User: The target is a bacterial GIY-YIG domain-containing protein.

Target sequence: MVRQRSWSVYLVRCGDGALYTGITTDVSRRFAQHQQNGGKGAKYLRGKGPLQIVFKKEIGRRGLALRIERKIKRLSKGRKEELIEQDDMIKHMVTQAKEEPGSLACRA

Starting binder: SERRLDRIERRLRRIAREIVRAQDRGEPGIAREATRDLRAVLRDLERLHRAGGVSERYRRLRRFAIFLAENAPVPEELERPFNRALLALYLLPQ

Model: All structures and binding effects here come from predicted complexes, not from measurements.

User: What happens if the binder takes Gln23 to Tyr, Asp24 to Tyr, Pro73 to Gln and Asn83 to Leu?

Model: Gln23 and Asp24 hold target Arg3 through hydrogen bonds and a salt bridge, Pro73 grazes target Arg5, and Asn83 hydrogen-bonds to target Arg62. Predicted binding is greatly reduced, with no reliable pose. Losing those polar pairings may be responsible.

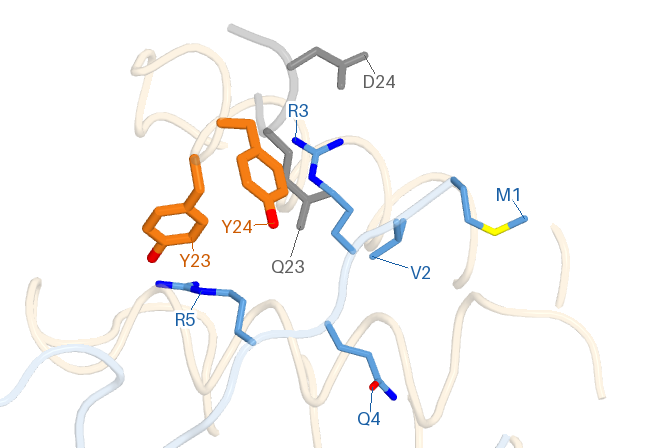
Gln23 to Tyr and Asp24 to Tyr overlaid on the parent pose near target Arg3, with old side chains gray, new ones orange and target residues blue. In every panel, a dashed line is a polar contact in that particular model; a bond that most other predictions lack is treated as absent in the text.

User: What about Asp24 to Asn, Ala69 to Lys and Glu76 to Leu?

Model: Asp24 and Glu76 form salt bridges with target Arg3 and Arg30, and Ala69's backbone bonds to target Arg62. The mutant scores far below the parent sequence. Its placement is uncertain, but added positive charge probably suits this arginine-rich surface poorly.

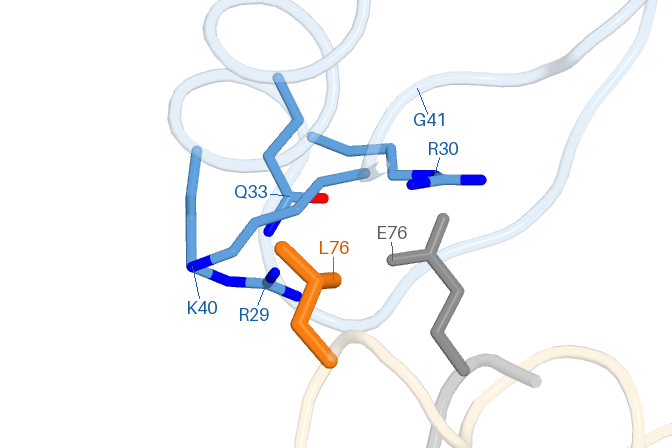
Glu76 to Leu on the parent pose, near target Arg30 and Lys40.

User: And Ile19 to His, Gln23 to Asp and Leu91 to Val?

Model: The original residues meet target Val2, Arg3 and Arg67, respectively. This mutant is less likely to bind, by the model. No dependable pose emerges, though poorer hydrophobic packing could contribute.

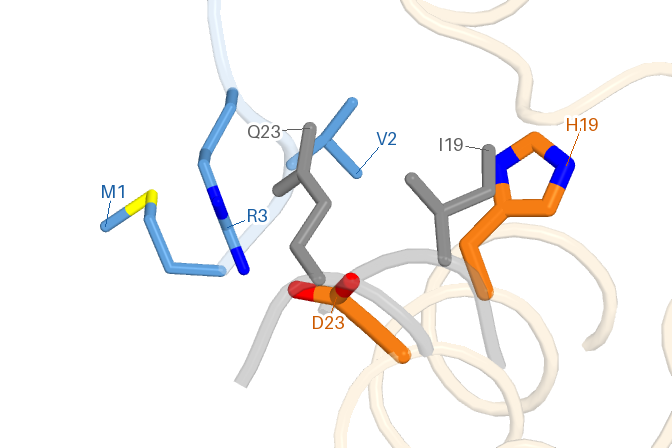
Gln23 to Asp and Ile19 to His, with target Met1, Val2 and Arg3.

User: How do Leu68 to Tyr, Phe82 to Glu and Leu87 to Val fare?

Model: The old side chains rest against target Val2, Arg62 and Leu66, in that order. The mutations are predicted to destabilize the complex severely. The pose is unresolved, perhaps because several packing surfaces change at once.

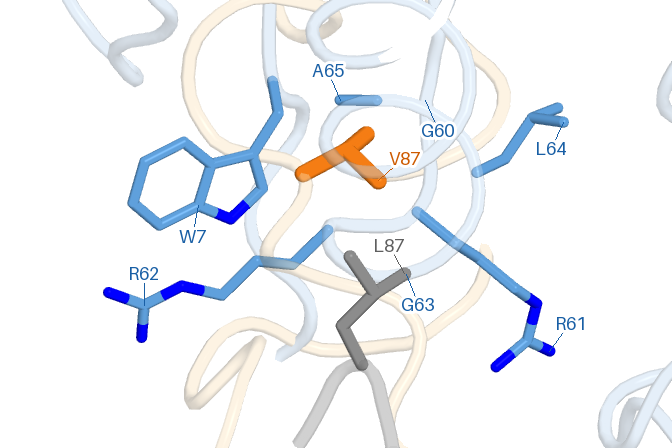
Leu87 to Val on the parent pose, with target Arg62 and Gly63.

User: What about Phe64 to Arg, Phe82 to His and Tyr90 to Glu?

Model: Phe64 has no lasting contact, Phe82 lies against target Arg62, and Tyr90 covers target Gly63, Leu64, Arg67 and Ser103. Predicted binding is improved, and this becomes the parent sequence. Glu90 keeps the Gly63 contact and forms a salt bridge with Arg67, while His82 only grazes Arg62 and binder Arg64 stays free. The bridge plausibly helps, although no mutation is isolated.

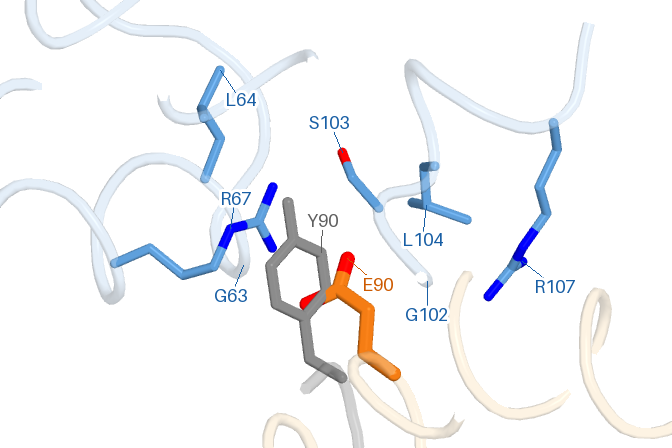
Tyr90 to Glu, with target Gly63 and Arg67.

User: And Asp24 to Asn, Arg63 to Glu, Ala72 to Ile and Leu91 to Asp?

Model: Asp24 pairs with target Arg3, Arg63 has no steady partner, Ala72's backbone bonds to target Arg62, and Leu91 touches target Arg67. The mutant scores below the parent. Asp91 bridges to target Arg67 and Arg107, and Glu63 brushes target Leu104, but losing the Arg3 bridge and the backbone bond may outweigh that.

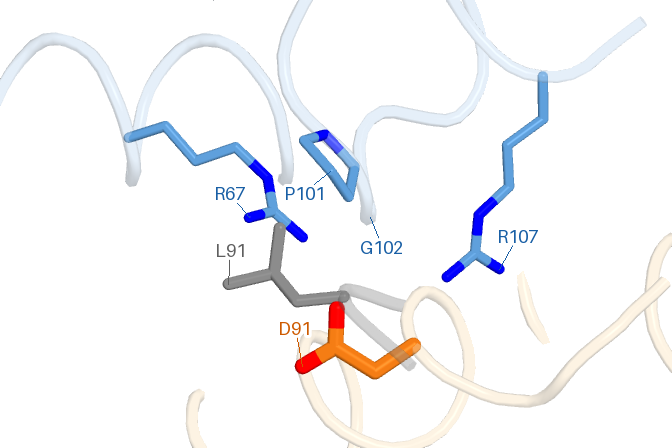
Leu91 to Asp, with target Arg67 and Arg107.

User: What follows from Ala16 to Leu, Val74 to Trp, His82 to Trp and Leu91 to Tyr?

Model: Ala16 skims target Val2, Val74 and His82 skim target Arg62, and Leu91 meets target Arg67. Predicted binding is essentially unchanged, so the parent stays. Tyr91 adds a hydrogen bond to target Glu100, but binder Val20 and Leu68 lose their packing on the target's N-terminus, possibly cancelling the gain.

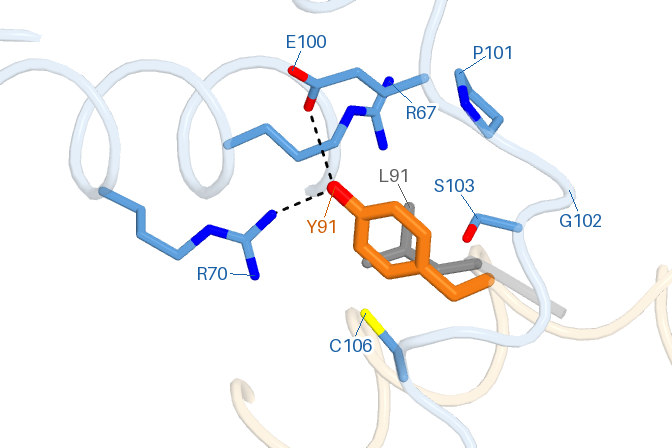
Leu91 to Tyr, with target Arg67 and Glu100.

User: How about Ala69 to Arg, Ala72 to Met and Glu90 to Arg?

Model: Both alanines sit by target Arg62, and Glu90 pairs with target Arg67. By the model, this mutant is far less likely to bind. It finds no clear pose, and the target's arginines may repel the new ones.

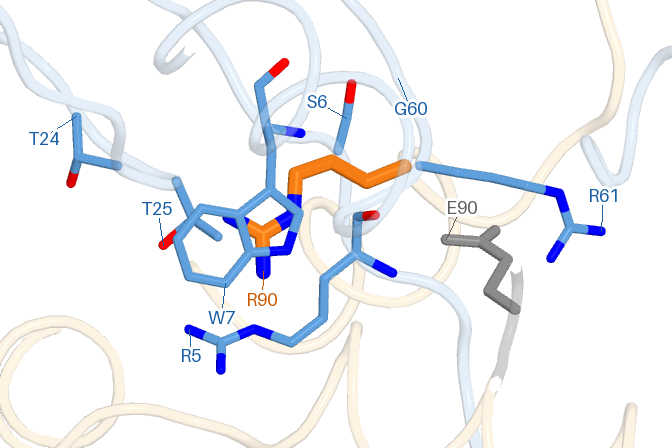
Glu90 to Arg on the parent pose, with target Trp7 and Arg61.

User: And Ile30 to Asp, Asn83 to Ser and Glu90 to Leu?

Model: Ile30 lacks a steady contact, while Asn83 and Glu90 bond to target Arg62 and Arg67. Predicted binding is sharply reduced, leaving the pose in doubt. Serine may be too short to reach Arg62, or Asp30 may disturb the binder's second helix.

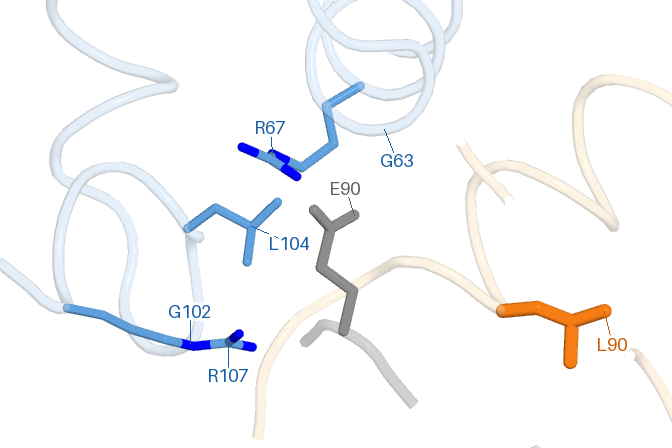
Glu90 to Leu on the parent pose, near target Gly63 and Arg67.

User: What about Asp24 to Trp, Glu27 to Asp and Val74 to Gln?

Model: Asp24 bridges to target Arg3, Glu27 has no regular partner, and Val74 brushes target Arg62. The mutant scores far below the parent and has no trustworthy pose. Tryptophan cannot replace the salt bridge, which may be the cause.

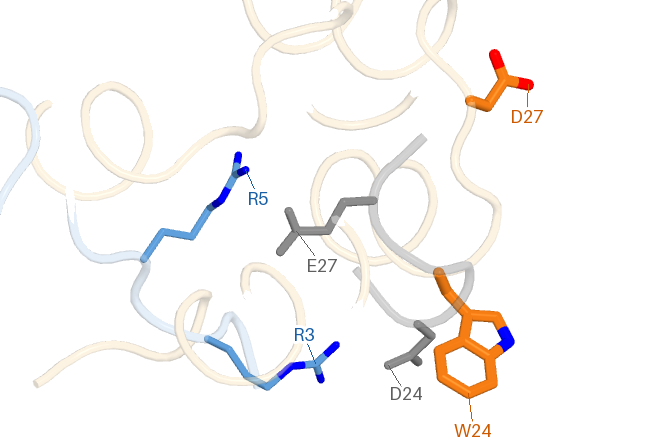
Asp24 to Trp and Glu27 to Asp on the parent pose, with target Arg3 and Arg5.

User: How do Phe67 to Leu, Glu70 to Ile and Glu79 to Pro fare?

Model: Phe67 lies on target Val2 and Gln4, Glu70 bonds to target Arg61 and the Gly63 backbone, and Glu79 grazes target Arg62. The set is predicted to destabilize the complex greatly. Placement is unreliable, but isoleucine cannot make those bonds, and proline may distort the binder's fourth helix.

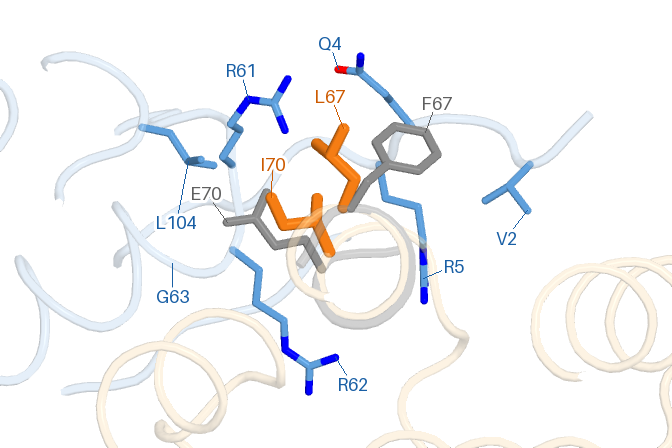
Glu70 to Ile and Phe67 to Leu on the parent pose, with target Val2 and Arg61.

User: And Gln23 to Glu, Glu79 to Asp and Glu90 to Leu?

Model: Gln23 hydrogen-bonds to target Arg3's backbone, Glu79 skims target Arg62, and Glu90 pairs with target Arg67. Predicted binding is much reduced, without a settled pose. Glutamate lacks glutamine's side-chain hydrogen-bond donor, which could matter at position 23.

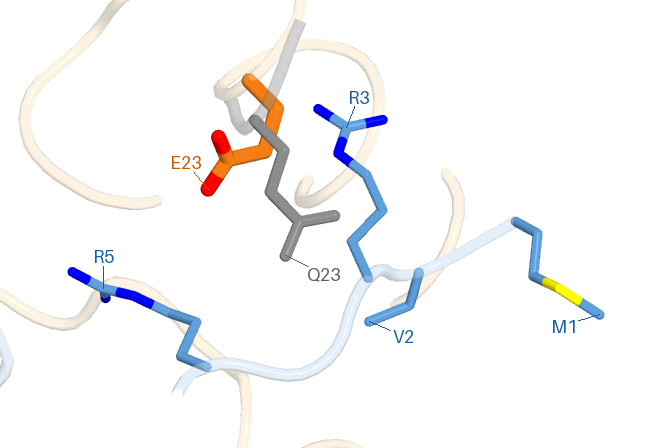
Gln23 to Glu on the parent pose, near target Val2 and Arg3.

User: What about Ile66 to Trp, Glu70 to Trp, Pro73 to Tyr and Asn83 to Asp?

Model: Ile66 touches target Leu104, Pro73 grazes target Arg5, and Glu70 and Asn83 bond to target Arg61 and Arg62. The model finds this mutant much less likely to bind and cannot place it firmly. Bulky rings may crowd the interface while removing Glu70's bridge.

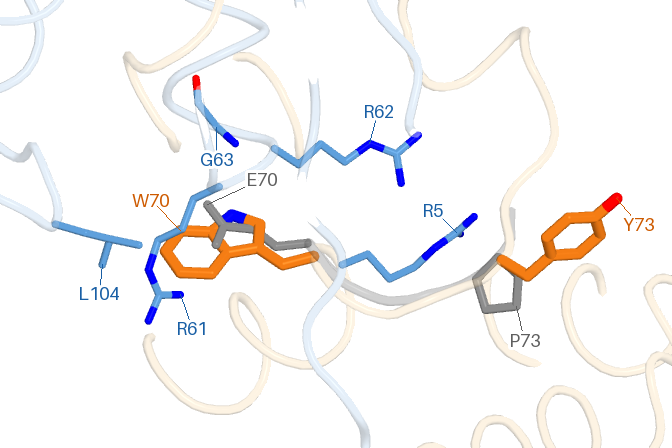
Glu70 to Trp and Pro73 to Tyr on the parent pose, with target Arg5 and Arg61.

User: How about Gln23 to His, Arg62 to Val and Glu70 to Lys?

Model: Gln23 holds target Arg3, the binder's own Arg62 sits near the like-charged target Arg107, and Glu70 pairs with target Arg61. This scores far below the parent, with no convincing pose. Lys70 probably turns attraction into repulsion.

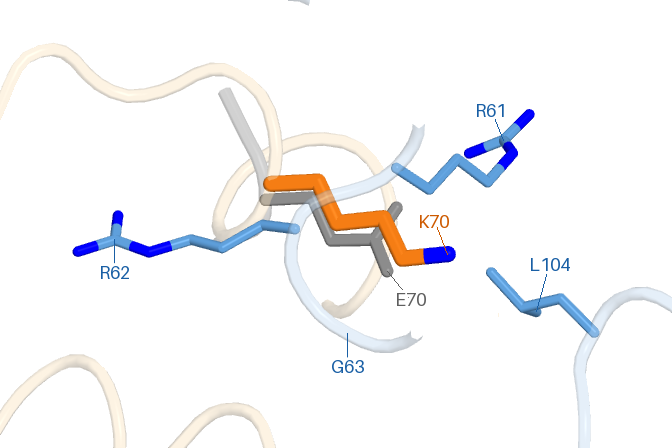
Glu70 to Lys on the parent pose, near target Arg61 and Arg62.

User: And Glu27 to Tyr, Arg62 to Tyr, Asn71 to Met and Glu90 to Met?

Model: Glu27 is unengaged, binder Arg62 neighbors target Arg107, Asn71 bonds to target Arg5's backbone, and Glu90 bridges to target Arg67. Predicted binding is greatly reduced. The binder docks differently, with Tyr62 against target Arg67 and Gly102 and neither methionine in steady contact, perhaps because polar anchors are gone.

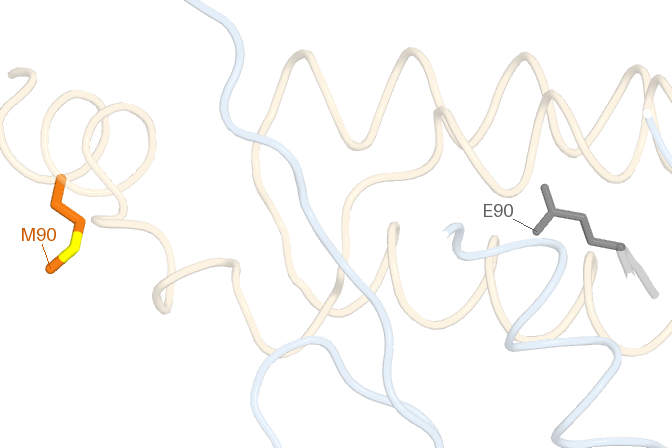
Glu90 to Met, with the parent binder laid onto the new pose and no target residue close enough to draw.

User: What follows from Leu87 to Ala, Leu92 to Ile and Gln94 to Arg?

Model: Leu87 nestles against target Gly63, Leu66 and Arg70, while Leu92 and Gln94 brush target Gly102 and Arg107. The mutations are predicted to destabilize the complex strongly. The pose is doubtful, but alanine likely leaves a gap over Leu66.

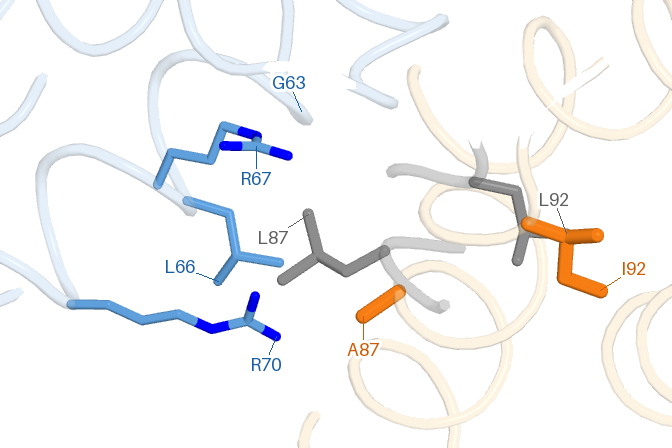
Leu87 to Ala and Leu92 to Ile, with target Leu66 and Arg70.

User: What about Ala16 to Thr, Gln23 to Trp, Arg62 to Glu and Ile66 to Glu?

Model: These binder residues lie by target Val2, Arg3, Arg107 and Leu104, respectively. The mutant is far less likely to bind, by the model, and lacks a credible pose. Losing Gln23's side-chain bonding and Ile66's packing could explain it.

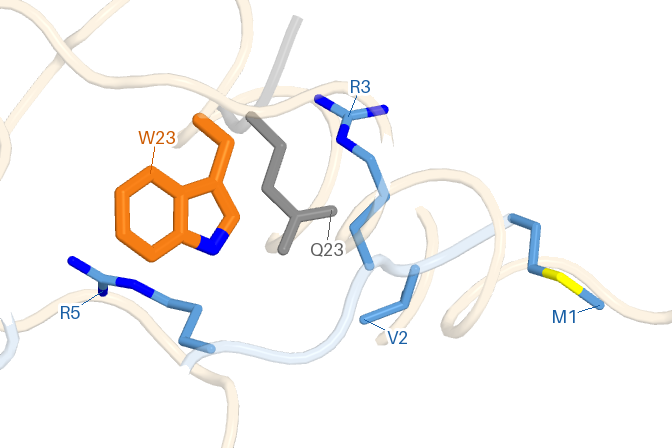
Gln23 to Trp on the parent pose, near target Val2 and Arg3.

User: And Asn71 to Gln, Ala72 to Glu, Asn83 to Trp and Leu91 to Met?

Model: Asn71 bonds to target Arg5, Ala72 and Asn83 bond to target Arg62, and Leu91 touches target Arg67. Predicted binding is steeply reduced, with placement unclear. Larger side chains may not fit where the asparagines make their hydrogen bonds.

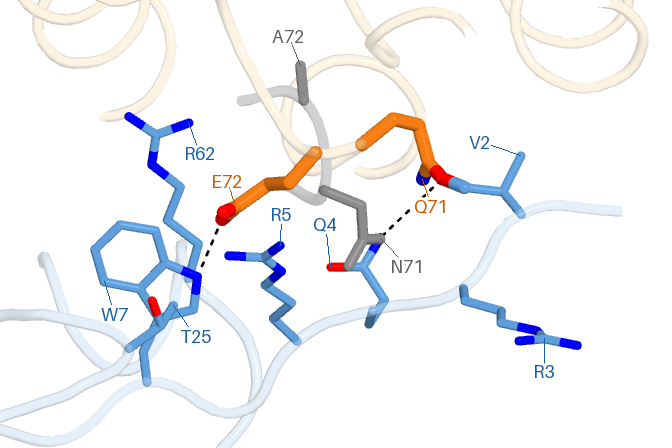
Asn71 to Gln and Ala72 to Glu, with target Arg5 and Arg62.

User: How about Asp6 to Arg, Arg84 to Glu, Glu90 to Leu and Leu91 to Asp?

Model: Asp6 and Arg84 have no lasting target contact, Glu90 bridges to target Arg67, and Leu91 leans on that same arginine. The mutant scores far above the parent sequence and replaces it. Asp91 forms salt bridges with target Arg67 and Arg70, despite nearby target Glu100. Leu90 rests on target Gly63 and bonds to Arg67 through its backbone, while binder Leu86 regains target Leu66.

Leu90 and Asp91 each appear separately in lower-scoring mutants, so they may work as a pair, shifting the acid along the helix while keeping a leucine beside it. The accompanying mutations, here or in those mutants, could also account for the difference.

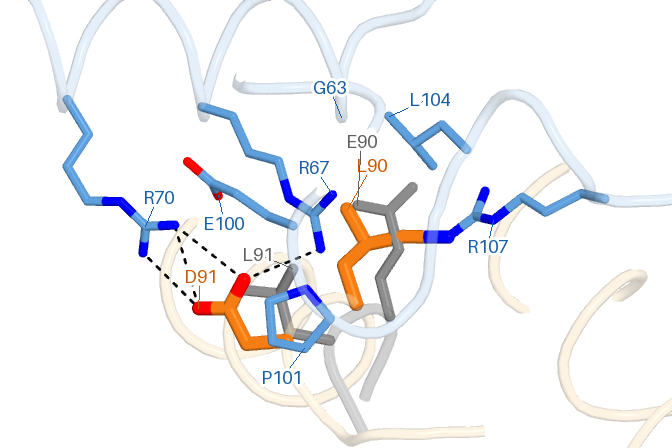
Glu90 to Leu and Leu91 to Asp, with target Gly63, Arg67 and Arg70.

User: Which design is best overall?

Model: That mutant, which scores far above the start. It carries Asp6 to Arg, Phe64 to Arg, Phe82 to His, Arg84 to Glu, Tyr90 to Leu and Leu91 to Asp.

Its sequence: SERRLRRIERRLRRIAREIVRAQDRGEPGIAREATRDLRAVLRDLERLHRAGGVSERYRRLRRRAIFLAENAPVPEELERPHNEALLALLDLPQ

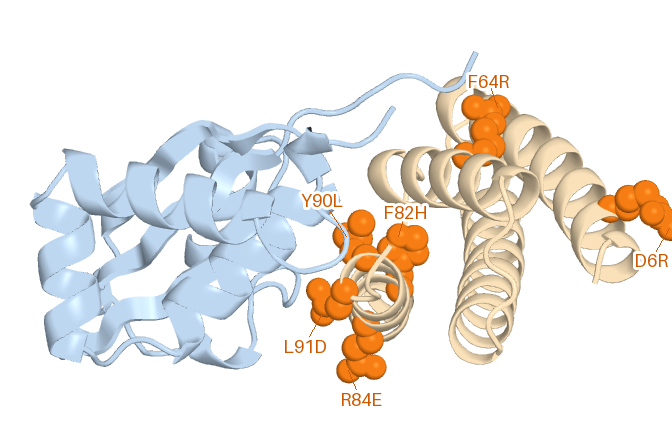
The final complex, with the target pale blue, the binder pale orange and side chains that differ from the start as orange spheres.

User: What does this target want from a binder?

Model: The predictions favor acids facing its arginines: binder Asp24 at target Arg3, Glu70 at Arg61, and Asp91 at Arg67 and Arg70. They favor neutral amides at binder positions 23, 71 and 83, which hydrogen-bond to the target's N-terminal backbone and Arg62. Hydrophobic packing completes the site, with binder Ile19, Val20 and Phe67 around target Val2, Leu86 and Leu87 on target Leu66, and Leu90 on target Gly63.

Because mutations come in groups, single-position lessons remain inferences. Still, the predictions argue against positive charges at binder positions 70 and 90, bulky rings in place of the polar anchors, shrinking Leu87, and leaving target Arg67 without an acidic partner.